# Reading a minibinder interface, swap by swap

The target, an SRPBCC family protein from Pseudoxanthomas: MDKSPSGGKAIARTGMLIRKPVAEVFAAFIDPRITTRFWFTKSSGPLEAGTPVTWEWEMYEASTHVVPKVIEPEQRIVIEWDGYTGRTNVEWEFVPMGPDATFVGITESGWTGTSDELLEHATNATQGFTWTLAGLKAWLEHGVELNLIAGRFPNGPEDPYPTR

The starting design, an 89-residue minibinder: MRRRAGRPMTEEEYREFKRLMEELKRESVRRAREAESEEEIREVVRSFRERYREIVRRFGGGPTIWYVINFWQRFGIEIFRIIRELRRR

A model of the two together, with the target as the first chain:
Amino acid sequence: MDKSPSGGKAIARTGMLIRKPVAEVFAAFIDPRITTRFWFTKSSGPLEAGTPVTWEWEMYEASTHVVPKVIEPEQRIVIEWDGYTGRTNVEWEFVPMGPDATFVGITESGWTGTSDELLEHATNATQGFTWTLAGLKAWLEHGVELNLIAGRFPNGPEDPYPTR
Amino acid sequence: MRRRAGRPMTEEEYREFKRLMEELKRESVRRAREAESEEEIREVVRSFRERYREIVRRFGGGPTIWYVINFWQRFGIEIFRIIRELRRR
Repeated sequence: MDKSPSGGKAIARTGMLIRKPVAEVFAAFIDPRITTRFWFTKSSGPLEAGTPVTWEWEMYEASTHVVPKVIEPEQRIVIEWDGYTGRTNVEWEFVPMGPDATFVGITESGWTGTSDELLEHATNATQGFTWTLAGLKAWLEHGVELNLIAGRFPNGPEDPYPTR
Repeated sequence: MRRRAGRPMTEEEYREFKRLMEELKRESVRRAREAESEEEIREVVRSFRERYREIVRRFGGGPTIWYVINFWQRFGIEIFRIIRELRRR
């Protein structure tokens, strides 16, 4: 029996104004030399439509297989990546708000599960992408690496107690 | 270190993975609450990391990054609260 509630869907959705030109904000998600400063720590390559890559968060020993589906320069990115027991889609939309500002919207969808599971998935992803965008904002606007993905551990999850 | 190709967990694998992870967190938090020094808490965390790595590697890197981040955040919050309580003694 299908576990998904009939007609039920969960969508993670977040967004953030980043005071940089759309070309710069878009490139930050394409070019892993930039993305690794605020999100994942390793990538097998840049995002190119139809070319799979692997993203790794080394501090968590976590990885995901990413298939870019849509790359519309300075406008939109769609990928497929690992969900919990299946694959989900993540979509970025880049909206110029003048020459020096960009609103970035991110959504994720496609989970299956019980109503409680769907709520958990959307909640966790919304939180996660919001931290990703906040880290990007700090980096692009101020040159500061906030290390938000490492969470509440001053030295990362490998050392959850401050030692210095 | 090389990661598995992007294969999602089966539902059976996911259920077992979650069970092991919650058991690990519960046991580790209990031991940290029983600790009498910050050095003992560091030992609990070190053991937690080693066992976490074993579980994640058994299941090919775990489910999604969002689960993993949330799991570590929840563990970290508990550990910081315990450290704060110990320091107030």

The site on the target is rich in aromatic residues, including Trp39, Trp57, Tyr60, Trp81, Tyr84 and Phe153, with acidic Glu61 and Glu108 among them. The binder meets most of these through helix 3, supported by its other helices and loops.

All structures and effects here are computed by a model, without experimental confirmation. Each round makes swaps in the parent, the best binder so far.

## Round 1: Arg53Tyr, Ile65Leu, Trp66Met

Problem: Arg53 in helix 2 forms a salt bridge with target Glu61. In helix 3, Ile65 touches target Trp57 and Trp81, while Trp66 nestles among target Trp39, Trp81, Asn124, Ala125, Gly128 and Phe129 and hydrogen-bonds to Glu108. What happens when all three change?

Solution: Predicted binding is greatly reduced, so the parent stays. Tyr53 hydrogen-bonds to the target's Met59 backbone and Leu65 touches target Trp57 and Tyr60, but Met66 loses the aromatic partners and the hydrogen bond. That loss is a plausible cause, though no swap is isolated.

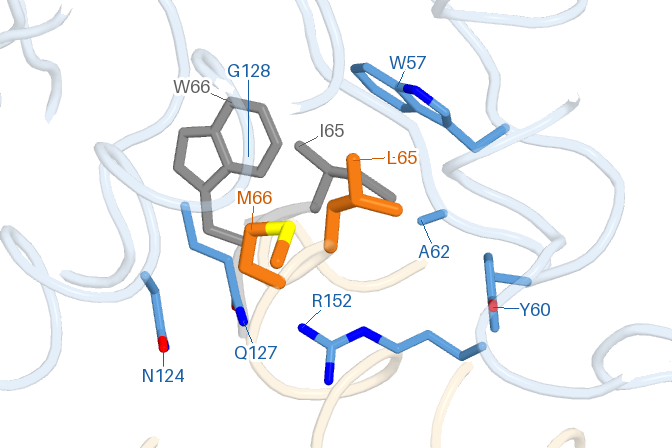
Trp66Met and Ile65Leu, with old side chains gray, new ones orange, and target residues including Trp57, Tyr60 and Asn124 blue. Each close-up shows one of several predicted models, with close polar atoms joined by dashes; some don't hold up in repeat predictions, and the text doesn't count them.

## Round 2: Arg3Glu

Problem: Loop residue Arg3 pairs with target Glu56 and touches Ser63. Does reversing its charge matter?

Solution: Predicted binding is essentially unchanged, and the swap is dropped. Glu3 finds no lasting partner, suggesting that the salt bridge is dispensable.

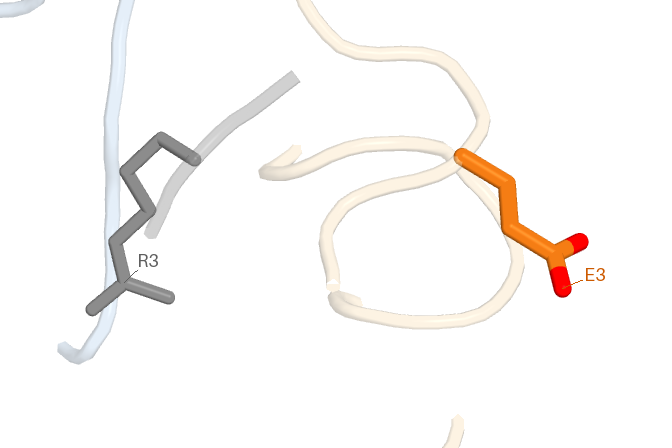
Arg3Glu, with the old binder overlaid on the new pose and no target residue close enough to draw.

## Round 3: Gln73Gly

Problem: Gln73 in helix 3 grazes target Gln127 and Trp131. What does removing its side chain do?

Solution: The design is predicted to bind better and becomes the parent. Gly73 only brushes target Arg152, but binder Ile69 now rests against that arginine, and binder Phe75 reaches target Phe153. Glycine usually destabilizes helices, yet here the freed space may let its neighbours settle closer.

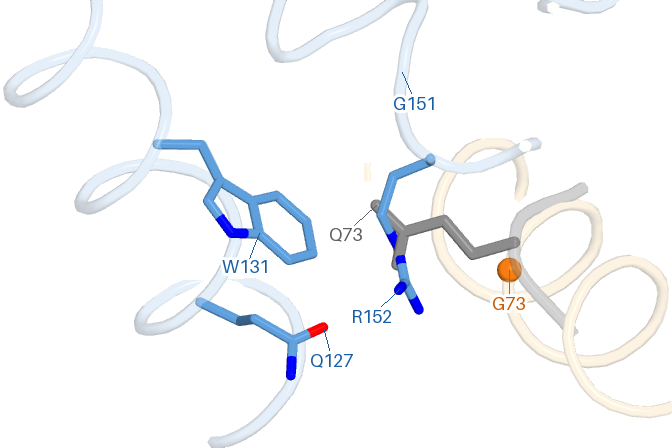
Gln73Gly beside target Gln127, Trp131 and Arg152.

## Round 4: Phe80Ala

Problem: Phe80 in helix 3 has no stable target contact. Is its ring needed?

Solution: By the model, binding is about as likely without it. Ala80 also makes no lasting contact, which may explain the indifference. The parent keeps Phe80.

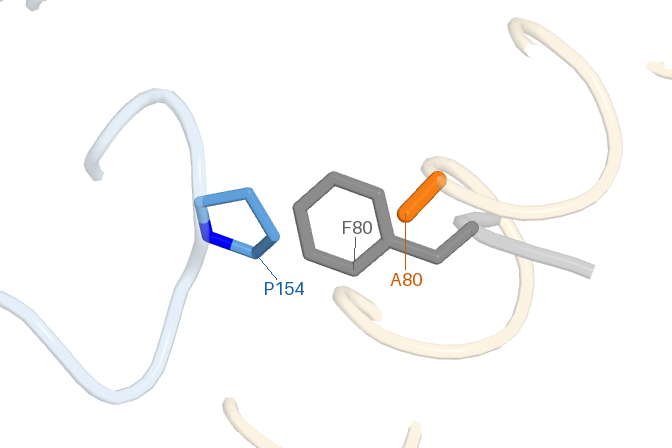
Phe80Ala near target Pro154.

## Round 5: Arg49Tyr, Gly61Tyr, Trp66Arg

Problem: Arg49 in helix 2 hydrogen-bonds to the target's Pro157 backbone, loop residue Gly61 skims target Glu61 through Ser63, and Trp66 fills its aromatic pocket. How do two tyrosines and an arginine fare?

Solution: They are predicted to weaken binding sharply and are discarded. The binder shifts, Tyr49 touches target Pro157 without the hydrogen bond, and Tyr61 makes only glancing contact. Arg66 forms a salt bridge with target Glu108, possibly poor compensation for lost ring packing, although the other swaps may contribute.

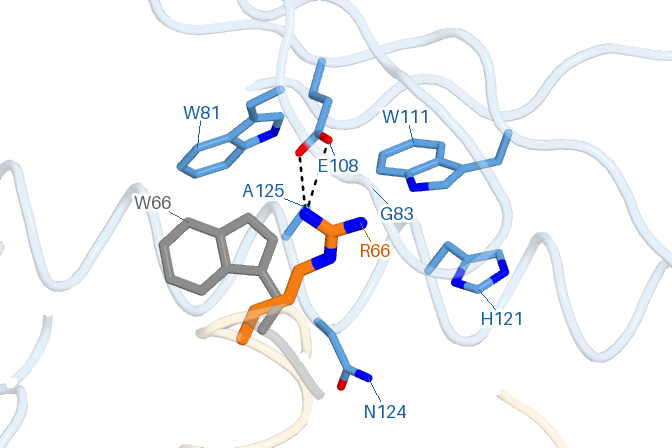
Trp66Arg among target Trp81, Glu108, Trp111 and Asn124.

## Round 6: Ala5Glu

Problem: Loop residue Ala5 has no regular target partner. What does a negative charge do here?

Solution: Predicted binding stays about level, and the parent stands. Glu5 remains unpartnered. Binder Arg4 gains a salt bridge to target Asp82, and the binder's Gly60 and Gly61 backbones hydrogen-bond to target Ser63, so extra contacts need not bring improvement.

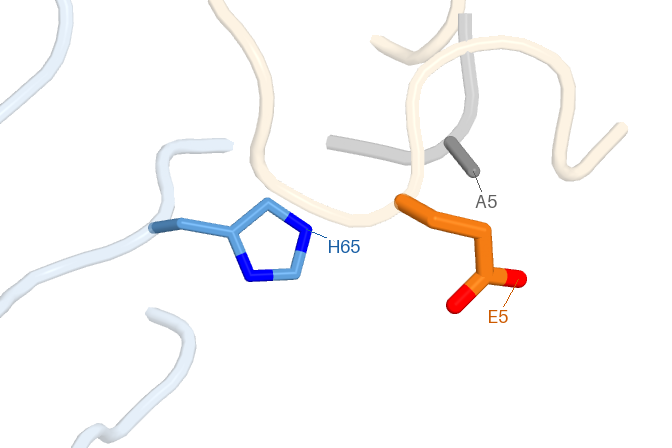
Ala5Glu near target His65.

## Round 7: Arg7His

Problem: Arg7, in the same loop, lightly touches target Asp82. Does a shorter, mostly neutral histidine change anything?

Solution: The variant is predicted to bind about equally well and is set aside. His7 also grazes target Asp82, apparently a marginal contact either way.

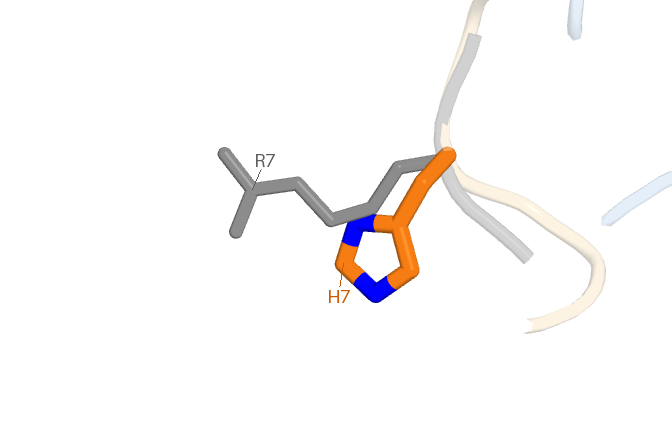
Arg7His, with no target residue near enough to show.

## Round 8: Ile65Phe

Problem: Ile65 starts out against target Trp57 and Trp81. Would an aromatic ring suit these neighbours?

Solution: The model makes this design far less likely to bind, so Ile65 stays. Phe65 reaches target Trp39, Trp57 and Ile149, while binder Val56 and Asn70 lose their packing against target Glu61 and Asn124, respectively. The bulkier ring probably disturbs the surrounding fit.

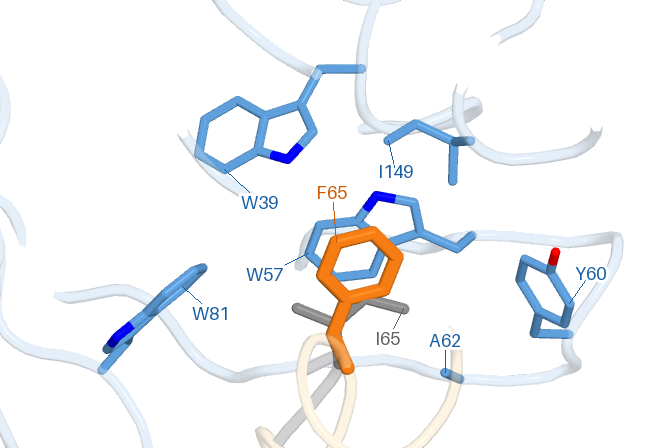
Ile65Phe among target Trp39, Trp57, Trp81 and Ile149.

## Round 9: Glu38Met

Problem: Glu38 in helix 2 just reaches target Tyr161. What follows from making it hydrophobic?

Solution: Predicted binding hardly moves, and the swap is not kept. Met38 holds no steady contact, suggesting that this position lies outside the working interface.

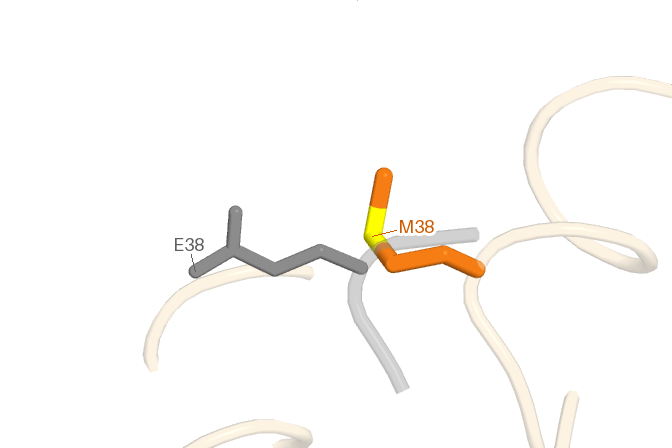
Glu38Met, with no target residue within drawing range.

## Round 10: Ala5Glu, Arg53Tyr, Ile69Met

Problem: Ala5 is unpartnered, Arg53 forms salt bridges with target Glu61 and Glu158, and Ile69 in helix 3 contacts target Tyr60, Trp131, Ile149 and Arg152. How does this combination fare?

Solution: Predicted binding is improved, and all three swaps enter the parent. Tyr53 hydrogen-bonds to the target's Met59 backbone and lies against Tyr60 and Glu61. Met69 retains target Tyr60, Ile149 and Arg152, and binder Ile65 gains target Tyr60. Glu5 stays unpartnered and is neutral alone, so better packing from Tyr53, Met69 or both is the likelier explanation.

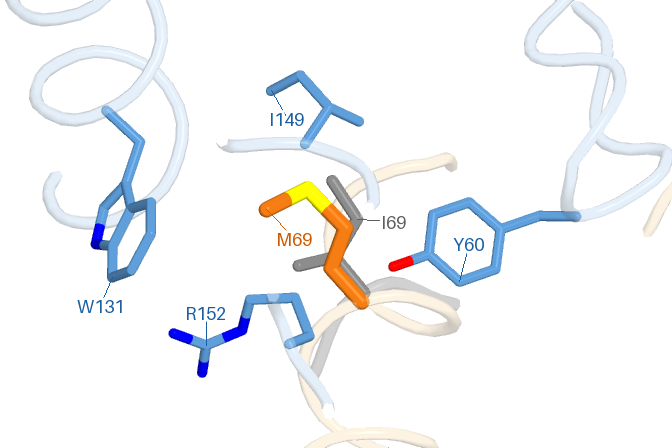
Ile69Met with target Tyr60, Trp131, Ile149 and Arg152.

## Round 11: Tyr14Ala, Tyr53Arg, Thr64Asn

Problem: Tyr14 in helix 1 covers target Tyr84 and Thr85, Tyr53 engages target Met59 through Glu61, and loop residue Thr64 touches target Gly83 and Tyr84. What comes of replacing them?

Solution: The design is predicted to bind worse and is dropped. Ala14 and Asn64 both lose target Tyr84, Arg53 trades the backbone bond for a salt bridge to target Glu61, and binder Trp66 loses its hydrogen bond. Any of these losses could contribute.

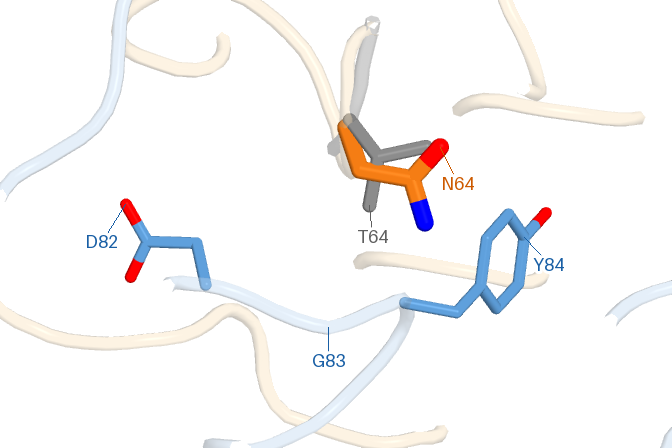
Thr64Asn beside target Asp82, Gly83 and Tyr84.

## Round 12: Gly62Tyr

Problem: Gly62, in the loop before helix 3, makes no sustained target contact. What does adding a ring do?

Solution: The swap is predicted to weaken binding, so glycine remains. Tyr62 gains contact with target Ala62, which does not explain the decline. Perhaps the loop needs glycine's backbone freedom.

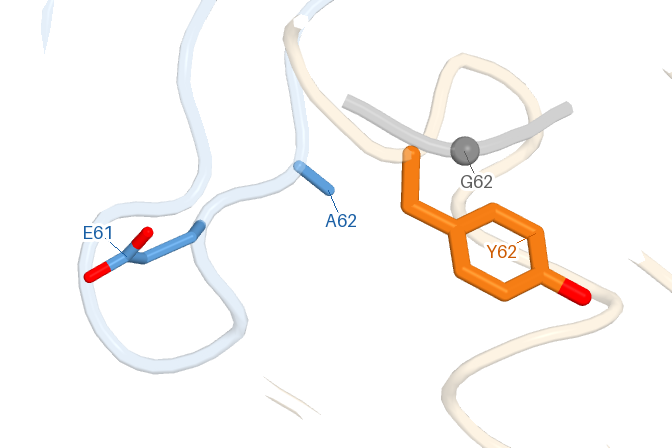
Gly62Tyr next to target Glu61 and Ala62.

## Round 13: Trp72Leu

Problem: Trp72 in helix 3 lies against target Tyr60 and Phe153. How does leucine compare?

Solution: Binding becomes much less likely, by the model, and Trp72 is retained. Leu72 touches the same partners, but probably covers less of their rings than a broad indole does. Binder Trp66 also loses its bond to target Glu108, hinting at a wider disturbance.

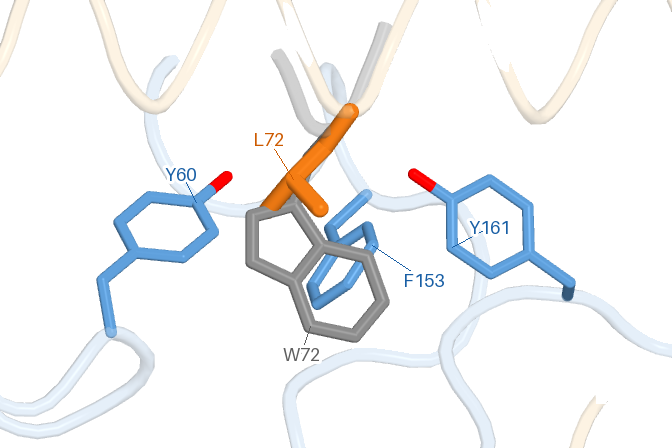
Trp72Leu with target Tyr60, Phe153 and Tyr161.

## Round 14: Tyr52Trp, Trp66Ile, Asn70Leu

Problem: Tyr52 in helix 2 touches target Tyr60 and hydrogen-bonds to its backbone. Trp66 occupies its pocket, and Asn70, a turn along, meets target Asn124. What do these swaps produce?

Solution: Predicted binding falls steeply, leaving the parent in place. The binder repositions, Trp52 has no stable contact, and Ile66 touches target Tyr84 instead of the pocket. Leu70 meets target Tyr84, Glu120 and Asn124. The vacated pocket is again a suspect, though not separately tested.

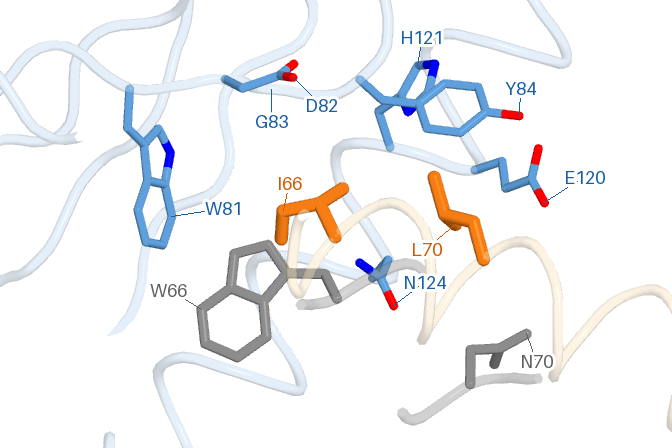
Trp66Ile and Asn70Leu near target Trp81, Tyr84, Glu120 and Asn124.

## Round 15: Met9Leu

Problem: Loop residue Met9 brushes target Tyr84 and Thr85. Does a branched side chain make a difference?

Solution: There is no appreciable change in predicted binding, and Met9 stays. Leu9 forms a backbone-to-backbone hydrogen bond with target Tyr84, apparently with little net benefit.

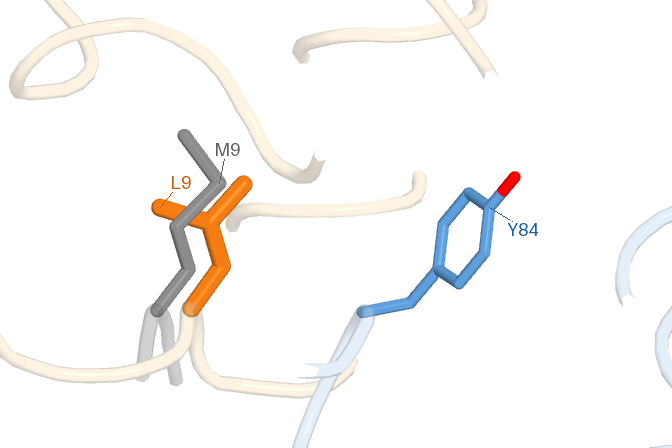
Met9Leu beside target Tyr84.

## Round 16: Gly62Tyr, Thr64Asn, Phe80Ala

Problem: Gly62 has no steady partner, Thr64 contacts target Gly83 and Tyr84, and Phe80 in this parent touches target Pro154. How do these familiar swaps behave together?

Solution: They reduce predicted binding and are discarded. Tyr62 meets target Ser63, Asn64 keeps only target Tyr84, and Ala80 loses contact. Binder Pro8 also leaves target Thr85 through Arg87. Gly62Tyr is unfavorable alone and may be enough to explain the result.

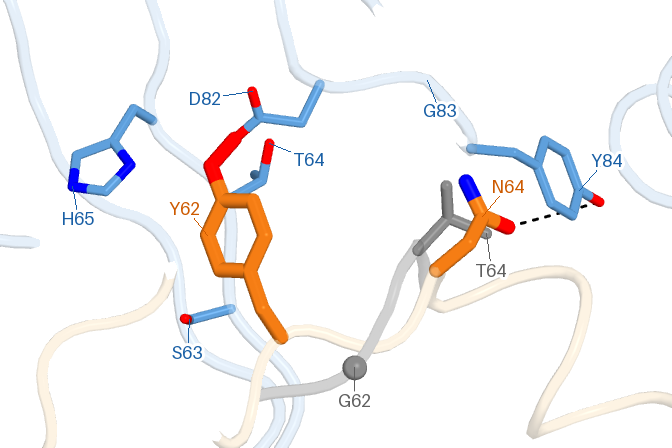
Thr64Asn and Gly62Tyr near target Ser63, Gly83 and Tyr84.

## Round 17: Ile65Gly

Problem: Ile65 now sits against target Trp57 and Tyr60. What happens without its side chain?

Solution: The design is predicted to bind far worse and is rejected. Gly65 merely grazes target Ala62, and binder Thr64 loses target Gly83 and Tyr84. Together with the phenylalanine result, this suggests a space that needs filling by a side chain of moderate size.

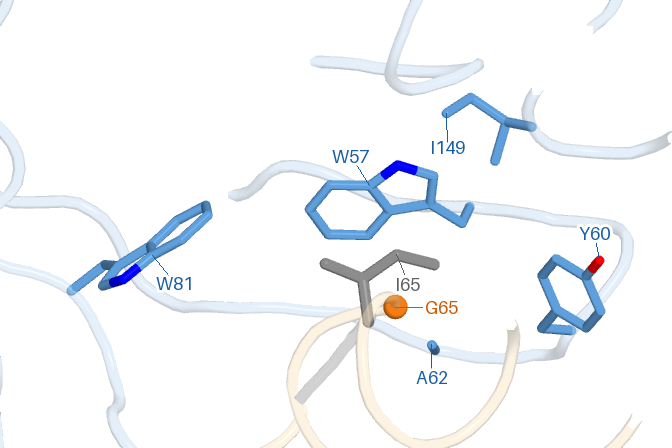
Ile65Gly among target Trp57, Tyr60, Ala62 and Trp81.

## Round 18: Tyr67Gln, Gly76Asn, Ile77Met

Problem: In helix 3, Tyr67 leans on target Tyr84, while Gly76 and Ile77 have no lasting target contacts. What is the effect of changing all three?

Solution: By the model, this design is less likely to bind, so the parent stays. Gln67 still touches target Tyr84, Asn76 hydrogen-bonds to the target's Arg152 backbone and meets Phe153 and Pro154, and Met77 remains unpartnered. Lost ring packing may outweigh the additions, but the swaps are not separated.

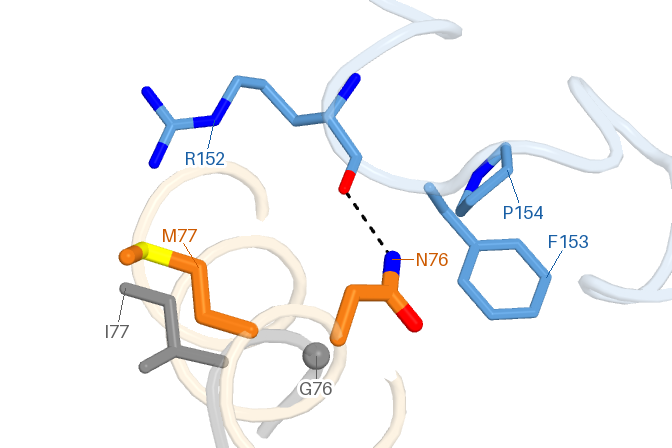
Gly76Asn and Ile77Met near target Arg152, Phe153 and Pro154.

## The resulting design

The best design overall comes from round 10. It carries Ala5Glu, Arg53Tyr, Ile69Met and Gln73Gly, is predicted to bind better than the start, and has a confidently modelled interface.

Its sequence: MRRREGRPMTEEEYREFKRLMEELKRESVRRAREAESEEEIREVVRSFRERYYEIVRRFGGGPTIWYVMNFWGRFGIEIFRIIRELRRR

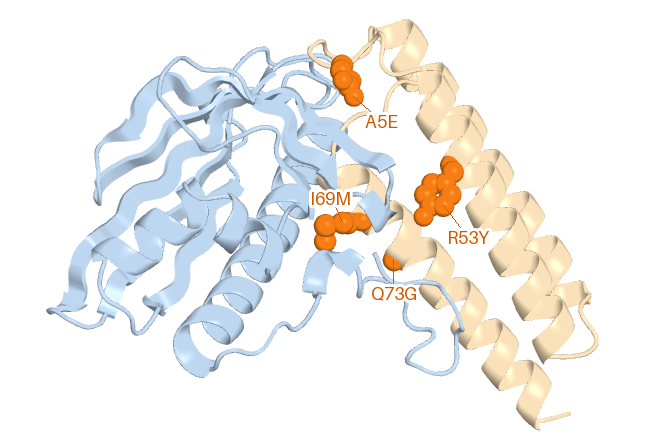
The whole final complex, with the target pale blue, the binder pale orange, and side chains that differ from the start as orange spheres.

## What this target wants

The predictions favor an interface carried by helix 3, with a medium-sized hydrophobic Ile65 against target Trp57 and Tyr60, a broad Trp72 against target Tyr60 and Phe153, and glycine over glutamine at binder position 73. They also favor keeping Trp66 in its aromatic pocket, bonded to target Glu108. Every design replacing it fares far worse, though always with other swaps present.

Around this core, the favored design gathers Tyr52, Tyr53 and flexible Met69 on target Tyr60, and Tyr14, Thr64 and Tyr67 on target Tyr84, with their individual shares unresolved. The single swaps at binder positions 3, 5, 7, 9, 38 and 80 matter little. The predictions argue against a ring or a gap at binder position 65, shrinking Trp72 to leucine, and replacing loop residue Gly62 with a bulky tyrosine.